User: A cysteine, the first in a Cys-Val-Gln-Cys motif, marks this site on the glutaredoxin-like protein NrdH from Microbacterium. The design facing it is an 81-residue minibinder.

The target sequence: MSLPSHLTAPPSGDITVWTKPSCVQCTAVKRRLTEAGVPFTERDLTAEEHESDLEYFRKLGYRSAPITAHGAVAVPGFVPAEIDRIIAAWRAEKDAEVGA

The starting binder: SSKEEMKKKIDEKVEDFVEENADMLEKYADDDGSEKSYKEVILIIIDQMFPLFEKLMSEVADSEELKEYVRKKFLNMFKDF

Backbone model:
Amino acid sequence: MSLPSHLTAPPSGDITVWTKPSCVQCTAVKRRLTEAGVPFTERDLTAEEHESDLEYFRKLGYRSAPITAHGAVAVPGFVPAEIDRIIAAWRAEKDAEVGA
Amino acid sequence: SSKEEMKKKIDEKVEDFVEENADMLEKYADDDGSEKSYKEVILIIIDQMFPLFEKLMSEVADSEELKEYVRKKFLNMFKDF
Repeated sequence: MSLPSHLTAPPSGDITVWTKPSCVQCTAVKRRLTEAGVPFTERDLTAEEHESDLEYFRKLGYRSAPITAHGAVAVPGFVPAEIDRIIAAWRAEKDAEVGA
Repeated sequence: SSKEEMKKKIDEKVEDFVEENADMLEKYADDDGSEKSYKEVILIIIDQMFPLFEKLMSEVADSEELKEYVRKKFLNMFKDF
């Protein structure tokens, strides 16, 4: 089932990873981003300050961490091709900023 | 307390398992890059959980509190929200 690609996100250009504790797939996503030199914000879905995020995802039928988002694109789970597309989009965005 | 020290050791062993298996997940994903590939690796990781779970349960066999702590940690690793 396809999940919606649009989520409330941090300011333009930023990547967010919603995680939970002791999560193998979450760790794999964060490592792939870190190894690519791509900055991201981590939001713990079990933390009280992120309860509205958890409720938002649950209402959409989204039931597992991680969730990785850049702009309007959101990817559930550790799906390497999709994470790599997010990395490439982030890099292209940064290259366009430098070239301008 | 010694129970708090044991909980910390359990946490460390679980986090070591998570780190080691995230490495494995990335290696297999780099070879294939598909969602099917990582799901197959997740099943392998679940199979690797059983020896660790049994080892930890045997180490805390005399404490119902610590046994429940171990059970909770393992359930939470793959729990949906």

How do they fit together?

Reply: Every structure and binding verdict here is a prediction from a modelled interface, not a measurement. The binder's first helix lies along the target's Val24, Ala28, Arg31 and Arg32, just past that cysteine, Cys23, and reaches Phe78 and Pro80. Its second helix meets the same face, and its tail extends to the target loop around Arg63. Each candidate is compared with the template, the best design so far.

User: What is the net effect on binding of swapping in Val18Ala and Tyr38His?

Reply: A large predicted loss. In the template, binder Val18 touches the target's Ser22 and Val24, and Tyr38 touches its Phe78 and Val79. The candidate has no reliable placement. Both swaps remove nonpolar surface, so either could be responsible.

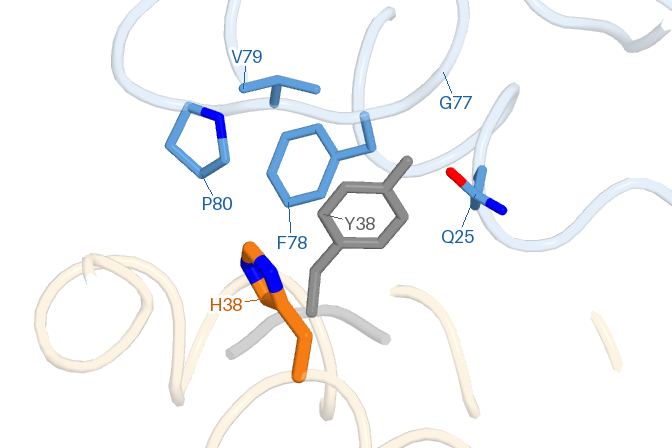
Tyr38His near the target's Phe78 and Val79, with the old side chain gray, the new one orange and target residues blue. Only one of the repeated predictions is pictured each time, with dashes for its possible hydrogen bonds; a bond that most other predictions lack is treated as absent in the text.

User: If the binder carried Asp23Asn and Leu25Tyr, would it bind more strongly?

Reply: No, it is predicted to weaken sharply. Binder Asp23 forms a salt bridge with target Arg31, while Leu25 sits among the target's Gln25, Ala28 and Phe78. The candidate finds no dependable fit. The lost charge or the bulkier ring could explain that.

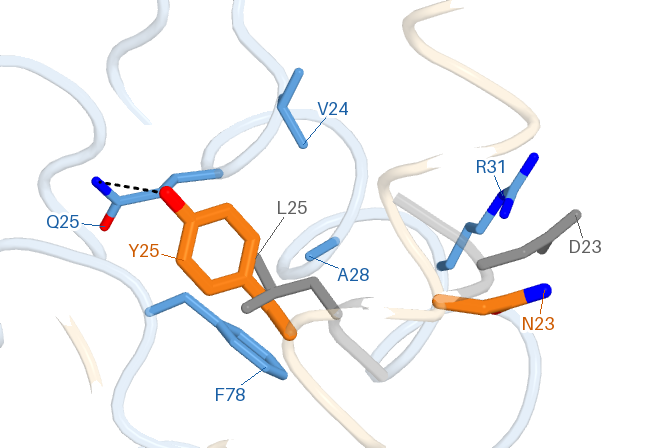
Leu25Tyr and Asp23Asn with the target's Gln25, Ala28, Arg31 and Phe78.

User: Is binding better after Ala29Leu, or not?

Reply: Not. It is computed to be far worse. Ala29, on the first helix, rests against the target's Phe78 and Pro80, and with leucine the complex becomes uncertain. This template may not accommodate the extra bulk.

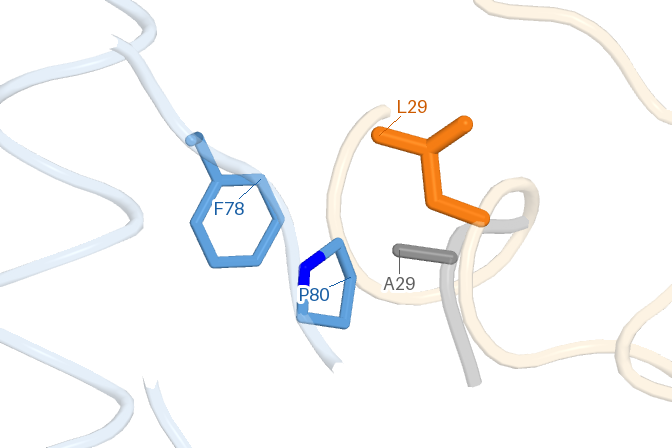
Ala29Leu beside the target's Phe78 and Pro80.

User: What do Asp23Glu and Asp80Pro do to binding overall?

Reply: They give a predicted gain, and this candidate becomes the template. Glu23 leans on target Arg31 without the old salt bridge, while the binder's Pro80 keeps aspartate's contact with target Arg63. Proline may steady the tail, but neither swap can be credited alone.

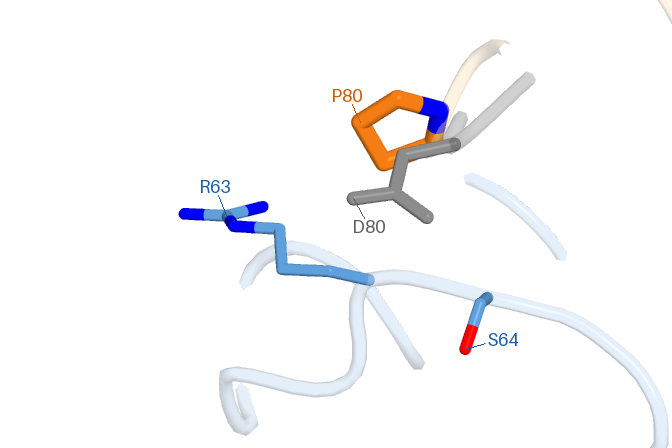
Asp80Pro near the target's Arg63 and Ser64.

User: Would Glu23Trp with Ala29Ile strengthen binding?

Reply: No, the prediction is much weaker binding. Glu23 touches target Arg31, and Ala29 touches Phe78 and Pro80, but the candidate has no trustworthy arrangement. Both swaps add bulk to the first helix, and either might disturb its seating.

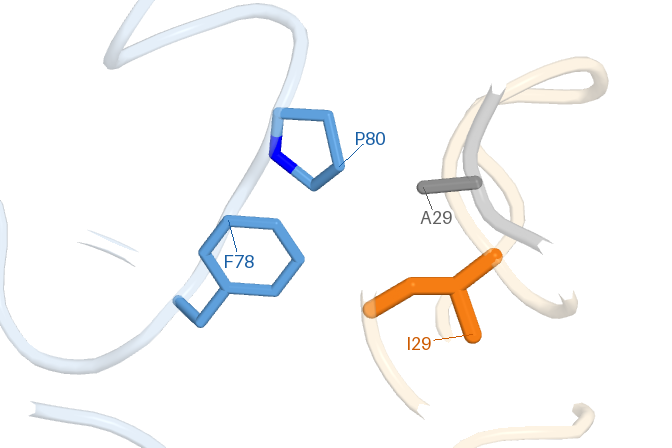
Ala29Ile facing the target's Phe78 and Pro80.

User: Is binding better after Ala29Leu alone on this template?

Reply: It is predicted to be worse. Leucine keeps alanine's contacts with the target's Phe78 and Pro80, but binder Tyr38 loses touch with that proline. The two binder side chains may be competing for one patch.

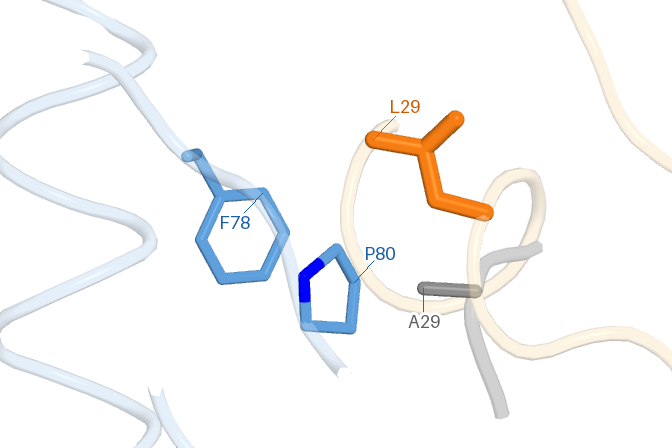
Ala29Leu with the target's Phe78 and Pro80.

User: What is the net effect of Leu25Ile?

Reply: A computed loss. Isoleucine retains the target's Gln25 and Phe78 and adds Ala28. Meanwhile binder Tyr38 gains Gln25 but loses the target's Val79 and Pro80. Branching nearer the backbone may unsettle the neighbouring packing.

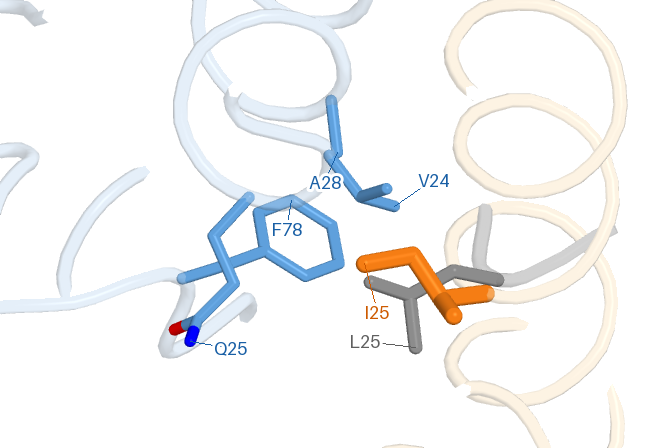
Leu25Ile among the target's Val24, Gln25, Ala28 and Phe78.

User: If the binder carried Tyr38Leu, would it hold more tightly?

Reply: No, predicted binding stays about the same, so the template stands. Tyrosine, on the second helix, touches the target's Phe78, Val79 and Pro80, and leucine keeps all but Val79. An aromatic ring seems unnecessary here.

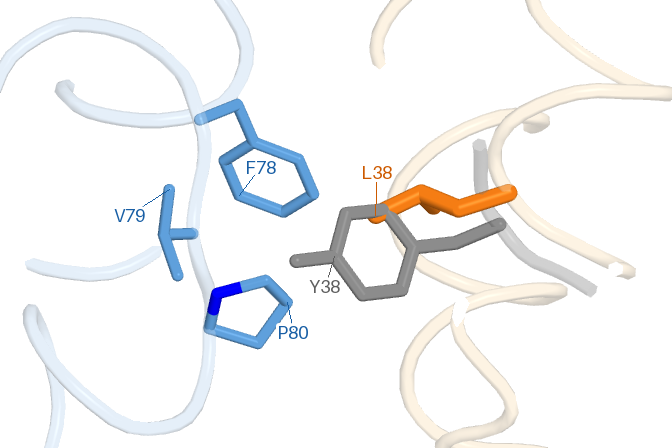
Tyr38Leu beside the target's Phe78, Val79 and Pro80.

User: Is binding better after Tyr38Lys?

Reply: It is far worse in the prediction. Tyrosine's contacts with that same patch give way to an unresolved complex. A charged side chain probably suits this nonpolar surface poorly.

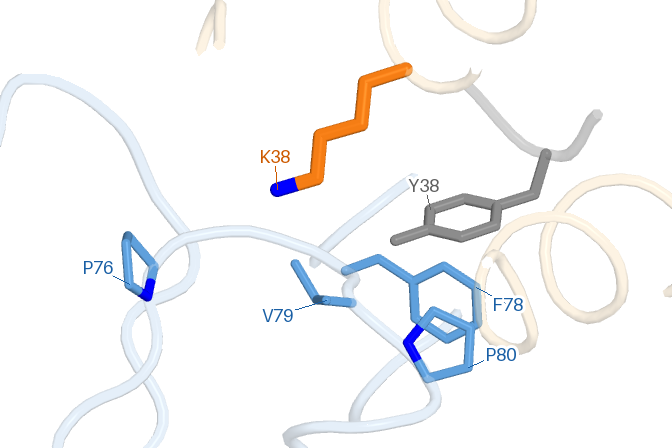
Tyr38Lys laid onto the template's pose, near the target's Phe78, Val79 and Pro80.

User: What is the combined effect of Glu23Pro and Phe81Leu?

Reply: A large predicted loss. Glu23 touches target Arg31, and the terminal Phe81 nestles among the target's Leu45, Leu54 and Tyr62 through Ala65, with a backbone hydrogen bond to Arg63. The candidate docks unconvincingly. Proline could distort the helix, or leucine could underfill the pocket.

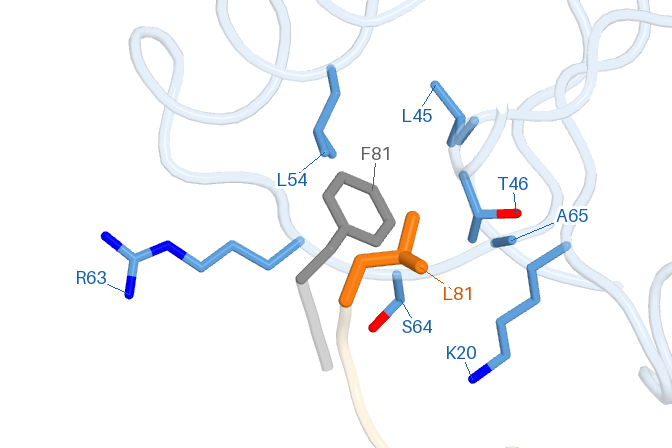
Phe81Leu among the target's Leu45, Leu54, Arg63, Ser64 and Ala65.

User: Would Tyr38Trp make binding stronger?

Reply: No, it is expected to weaken greatly. Tyrosine fits against the target's Phe78, Val79 and Pro80, whereas tryptophan leaves the binder's position in doubt. Since leucine is tolerated, the double ring may simply be too big.

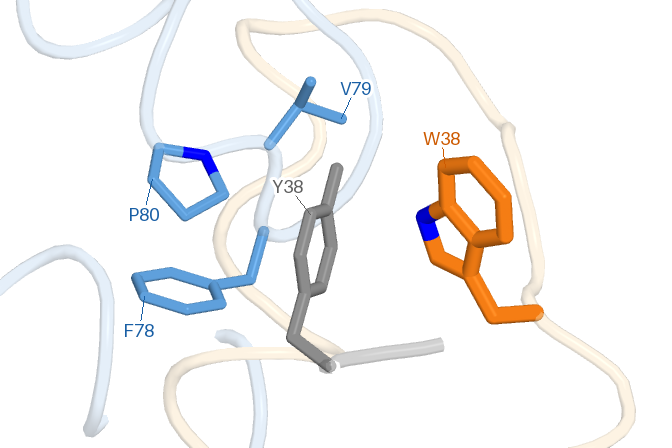
Tyr38Trp laid onto the template's pose, beside the target's Phe78, Val79 and Pro80.

User: Is binding better after Lys9Leu and Asn21Thr, or not?

Reply: Better, by the prediction, and both enter the template. Position 9 has no lasting target contact either way, and Thr21 touches target Val24 as asparagine does. Around them, binder Phe17 gains Val24 and Val41 gains Gln25, while Glu26 leaves Ala28. Tyr38 trades the target's Phe78 and Val79 for a hydrogen bond to Ser64. The interface seems to resettle, though which swap drives this is unclear.

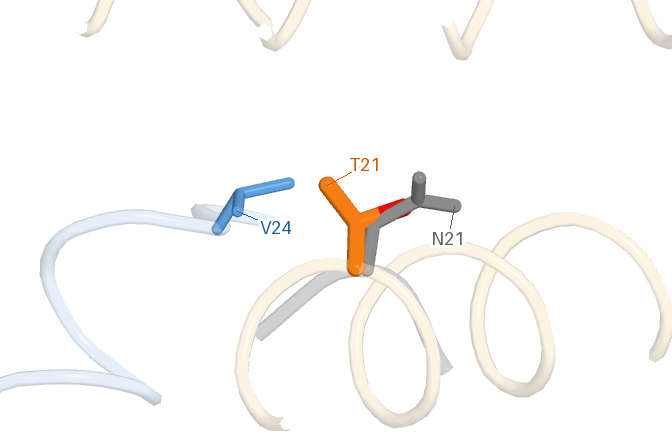
Asn21Thr next to the target's Val24.

User: What is the net effect of Met77Gly?

Reply: A steep computed loss. Met77, on the third helix, hydrogen-bonds through its backbone to target Lys20, and the candidate has no settled placement. Glycine retains those backbone atoms, so added flexibility or lost side-chain support is a likelier cause.

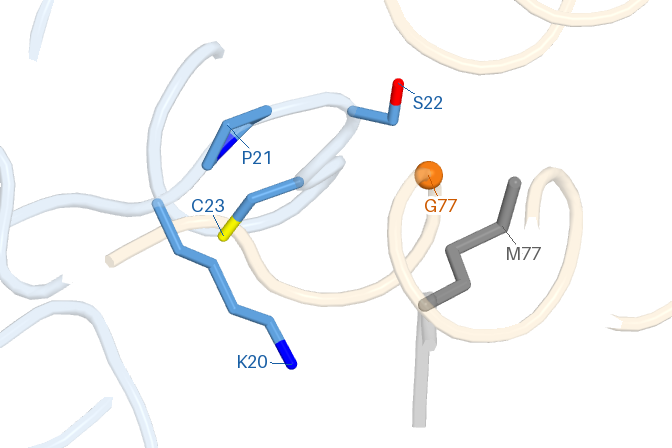
Met77Gly laid onto the template's pose, near the target's Lys20, Pro21, Ser22 and Cys23.

User: If the present template carried Ala29Leu, would binding get stronger?

Reply: Yes, it is predicted to strengthen, and leucine is carried forward. Alanine here reaches only target Pro80, whereas leucine also reaches Phe78. Binder Tyr38 adds packing against Ser64, though Phe17 loses Val24. Tyr38's earlier move away from Phe78 may make room for a swap that hurts both previous templates.

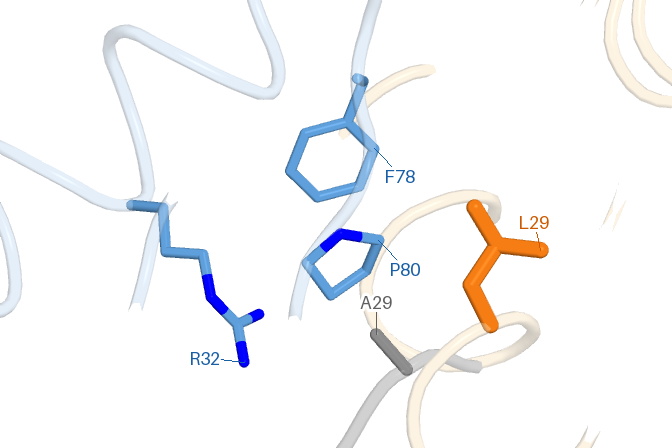
Ala29Leu with the target's Arg32, Phe78 and Pro80.

User: Is binding better after Phe53Glu and Glu68Arg?

Reply: It is modelled as worse. Neither position, on the second and third helices, holds a target contact before or after. Binder Phe81 gains Ala65, but Glu26 loses packing against Arg32, and Tyr38 against Ser64. The effect appears indirect, perhaps through the binder's fold.

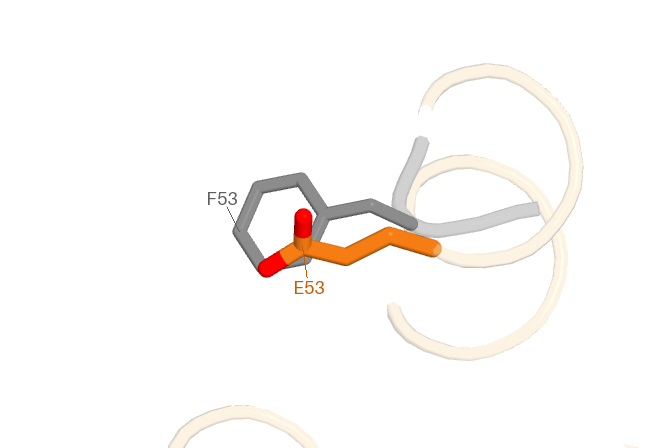
Phe53Glu, with no target residue close enough to be drawn.

User: What does Ile42Met do to binding overall?

Reply: It brings a large predicted loss. Ile42, on the second helix, only grazes target Gln25, and methionine makes no consistent contact. Binder Leu25 gains Val24 and Gln25, and Glu26 gains Ala28, but Glu26 and Asp30 both lose their salt bridges to target Arg32. Isoleucine may help hold the first helix in position.

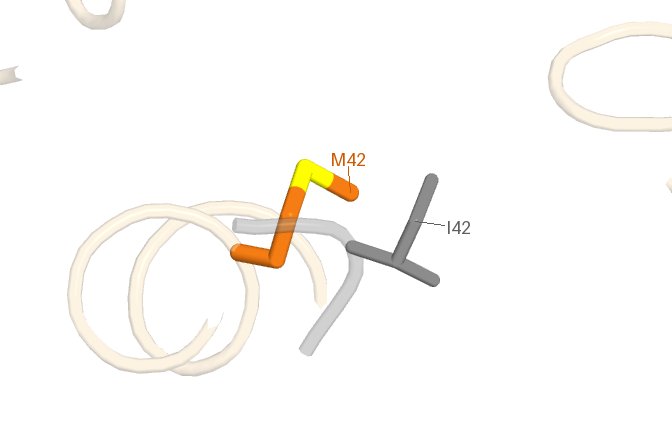
Ile42Met with the old binder laid onto the new pose, and no target residue close enough to be drawn.

User: Would Lys36Arg with Lys79Ser strengthen binding?

Reply: No, it is predicted to weaken. Loop position 36 stays clear of the target, and Ser79 keeps lysine's backbone hydrogen bond to target Lys20. Binder Phe81 gains Ala65 and Ile67, while Tyr38 loses packing against Ser64. These contacts don't clearly explain the decline.

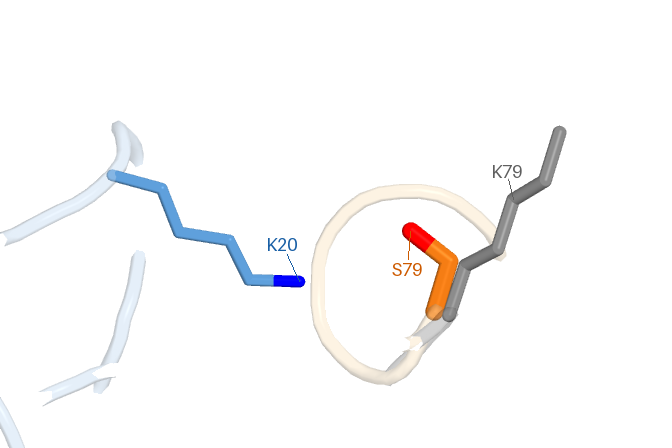
Lys79Ser beside the target's Lys20.

User: Is binding better after Tyr38Met and Phe50Met, or not?

Reply: Not better; it is about unchanged in the prediction, so neither is kept. Tyr38 touches target Gln25 and hydrogen-bonds to Ser64, while methionine lies against Pro76 and Gly77. Position 50 stays off the interface. The new packing may offset the lost bond.

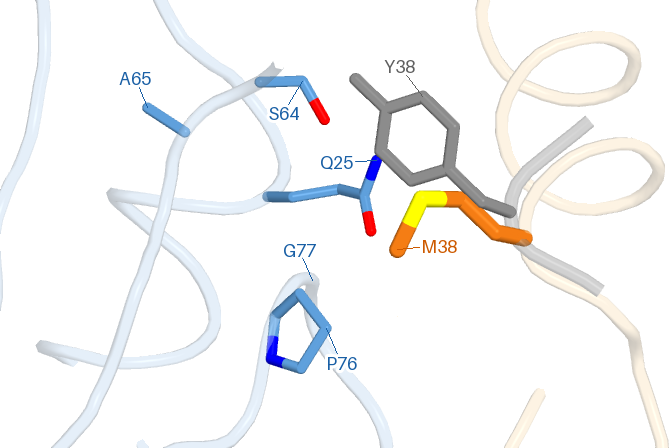
Tyr38Met among the target's Gln25, Ser64, Ala65, Pro76 and Gly77.

User: Which design comes out best?

Reply: The one carrying Lys9Leu, Asn21Thr, Asp23Glu, Ala29Leu and Asp80Pro. Its modelled interface is confident, and its predicted binding is far better than the starting binder's.

Its sequence: SSKEEMKKLIDEKVEDFVEETAEMLEKYLDDDGSEKSYKEVILIIIDQMFPLFEKLMSEVADSEELKEYVRKKFLNMFKPF

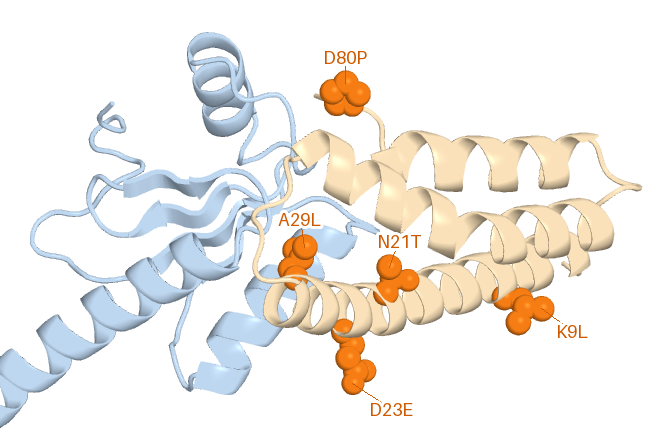
The whole final complex, with the target pale blue, the binder pale orange and side chains that differ from the start as orange spheres.

User: What does this target want from a binder?

Reply: The predictions favor a helix pairing nonpolar contacts with acidic ones. Binder Val18, Thr21 and Ile45 cover target Val24, while Leu25 and Leu29 cover Phe78, though leucine at 29 helps only in the later template. Glu19, Glu26 and Asp30 form salt bridges with the target's Arg31 and Arg32.

At the other end, the favored design has backbone hydrogen bonds to target Lys20, proline at 80, and Phe81 in the pocket by the target's Leu45, Leu54 and Arg63. The evidence for those two side chains comes from paired swaps.

Position 38 appears to suit an uncharged side chain of moderate size, such as tyrosine, leucine or possibly methionine. The predictions argue against lysine or tryptophan there, isoleucine at 25, methionine at 42 and glycine at 77. They favor keeping the side chains that seem to support the binder's shape, even where those hardly meet the target.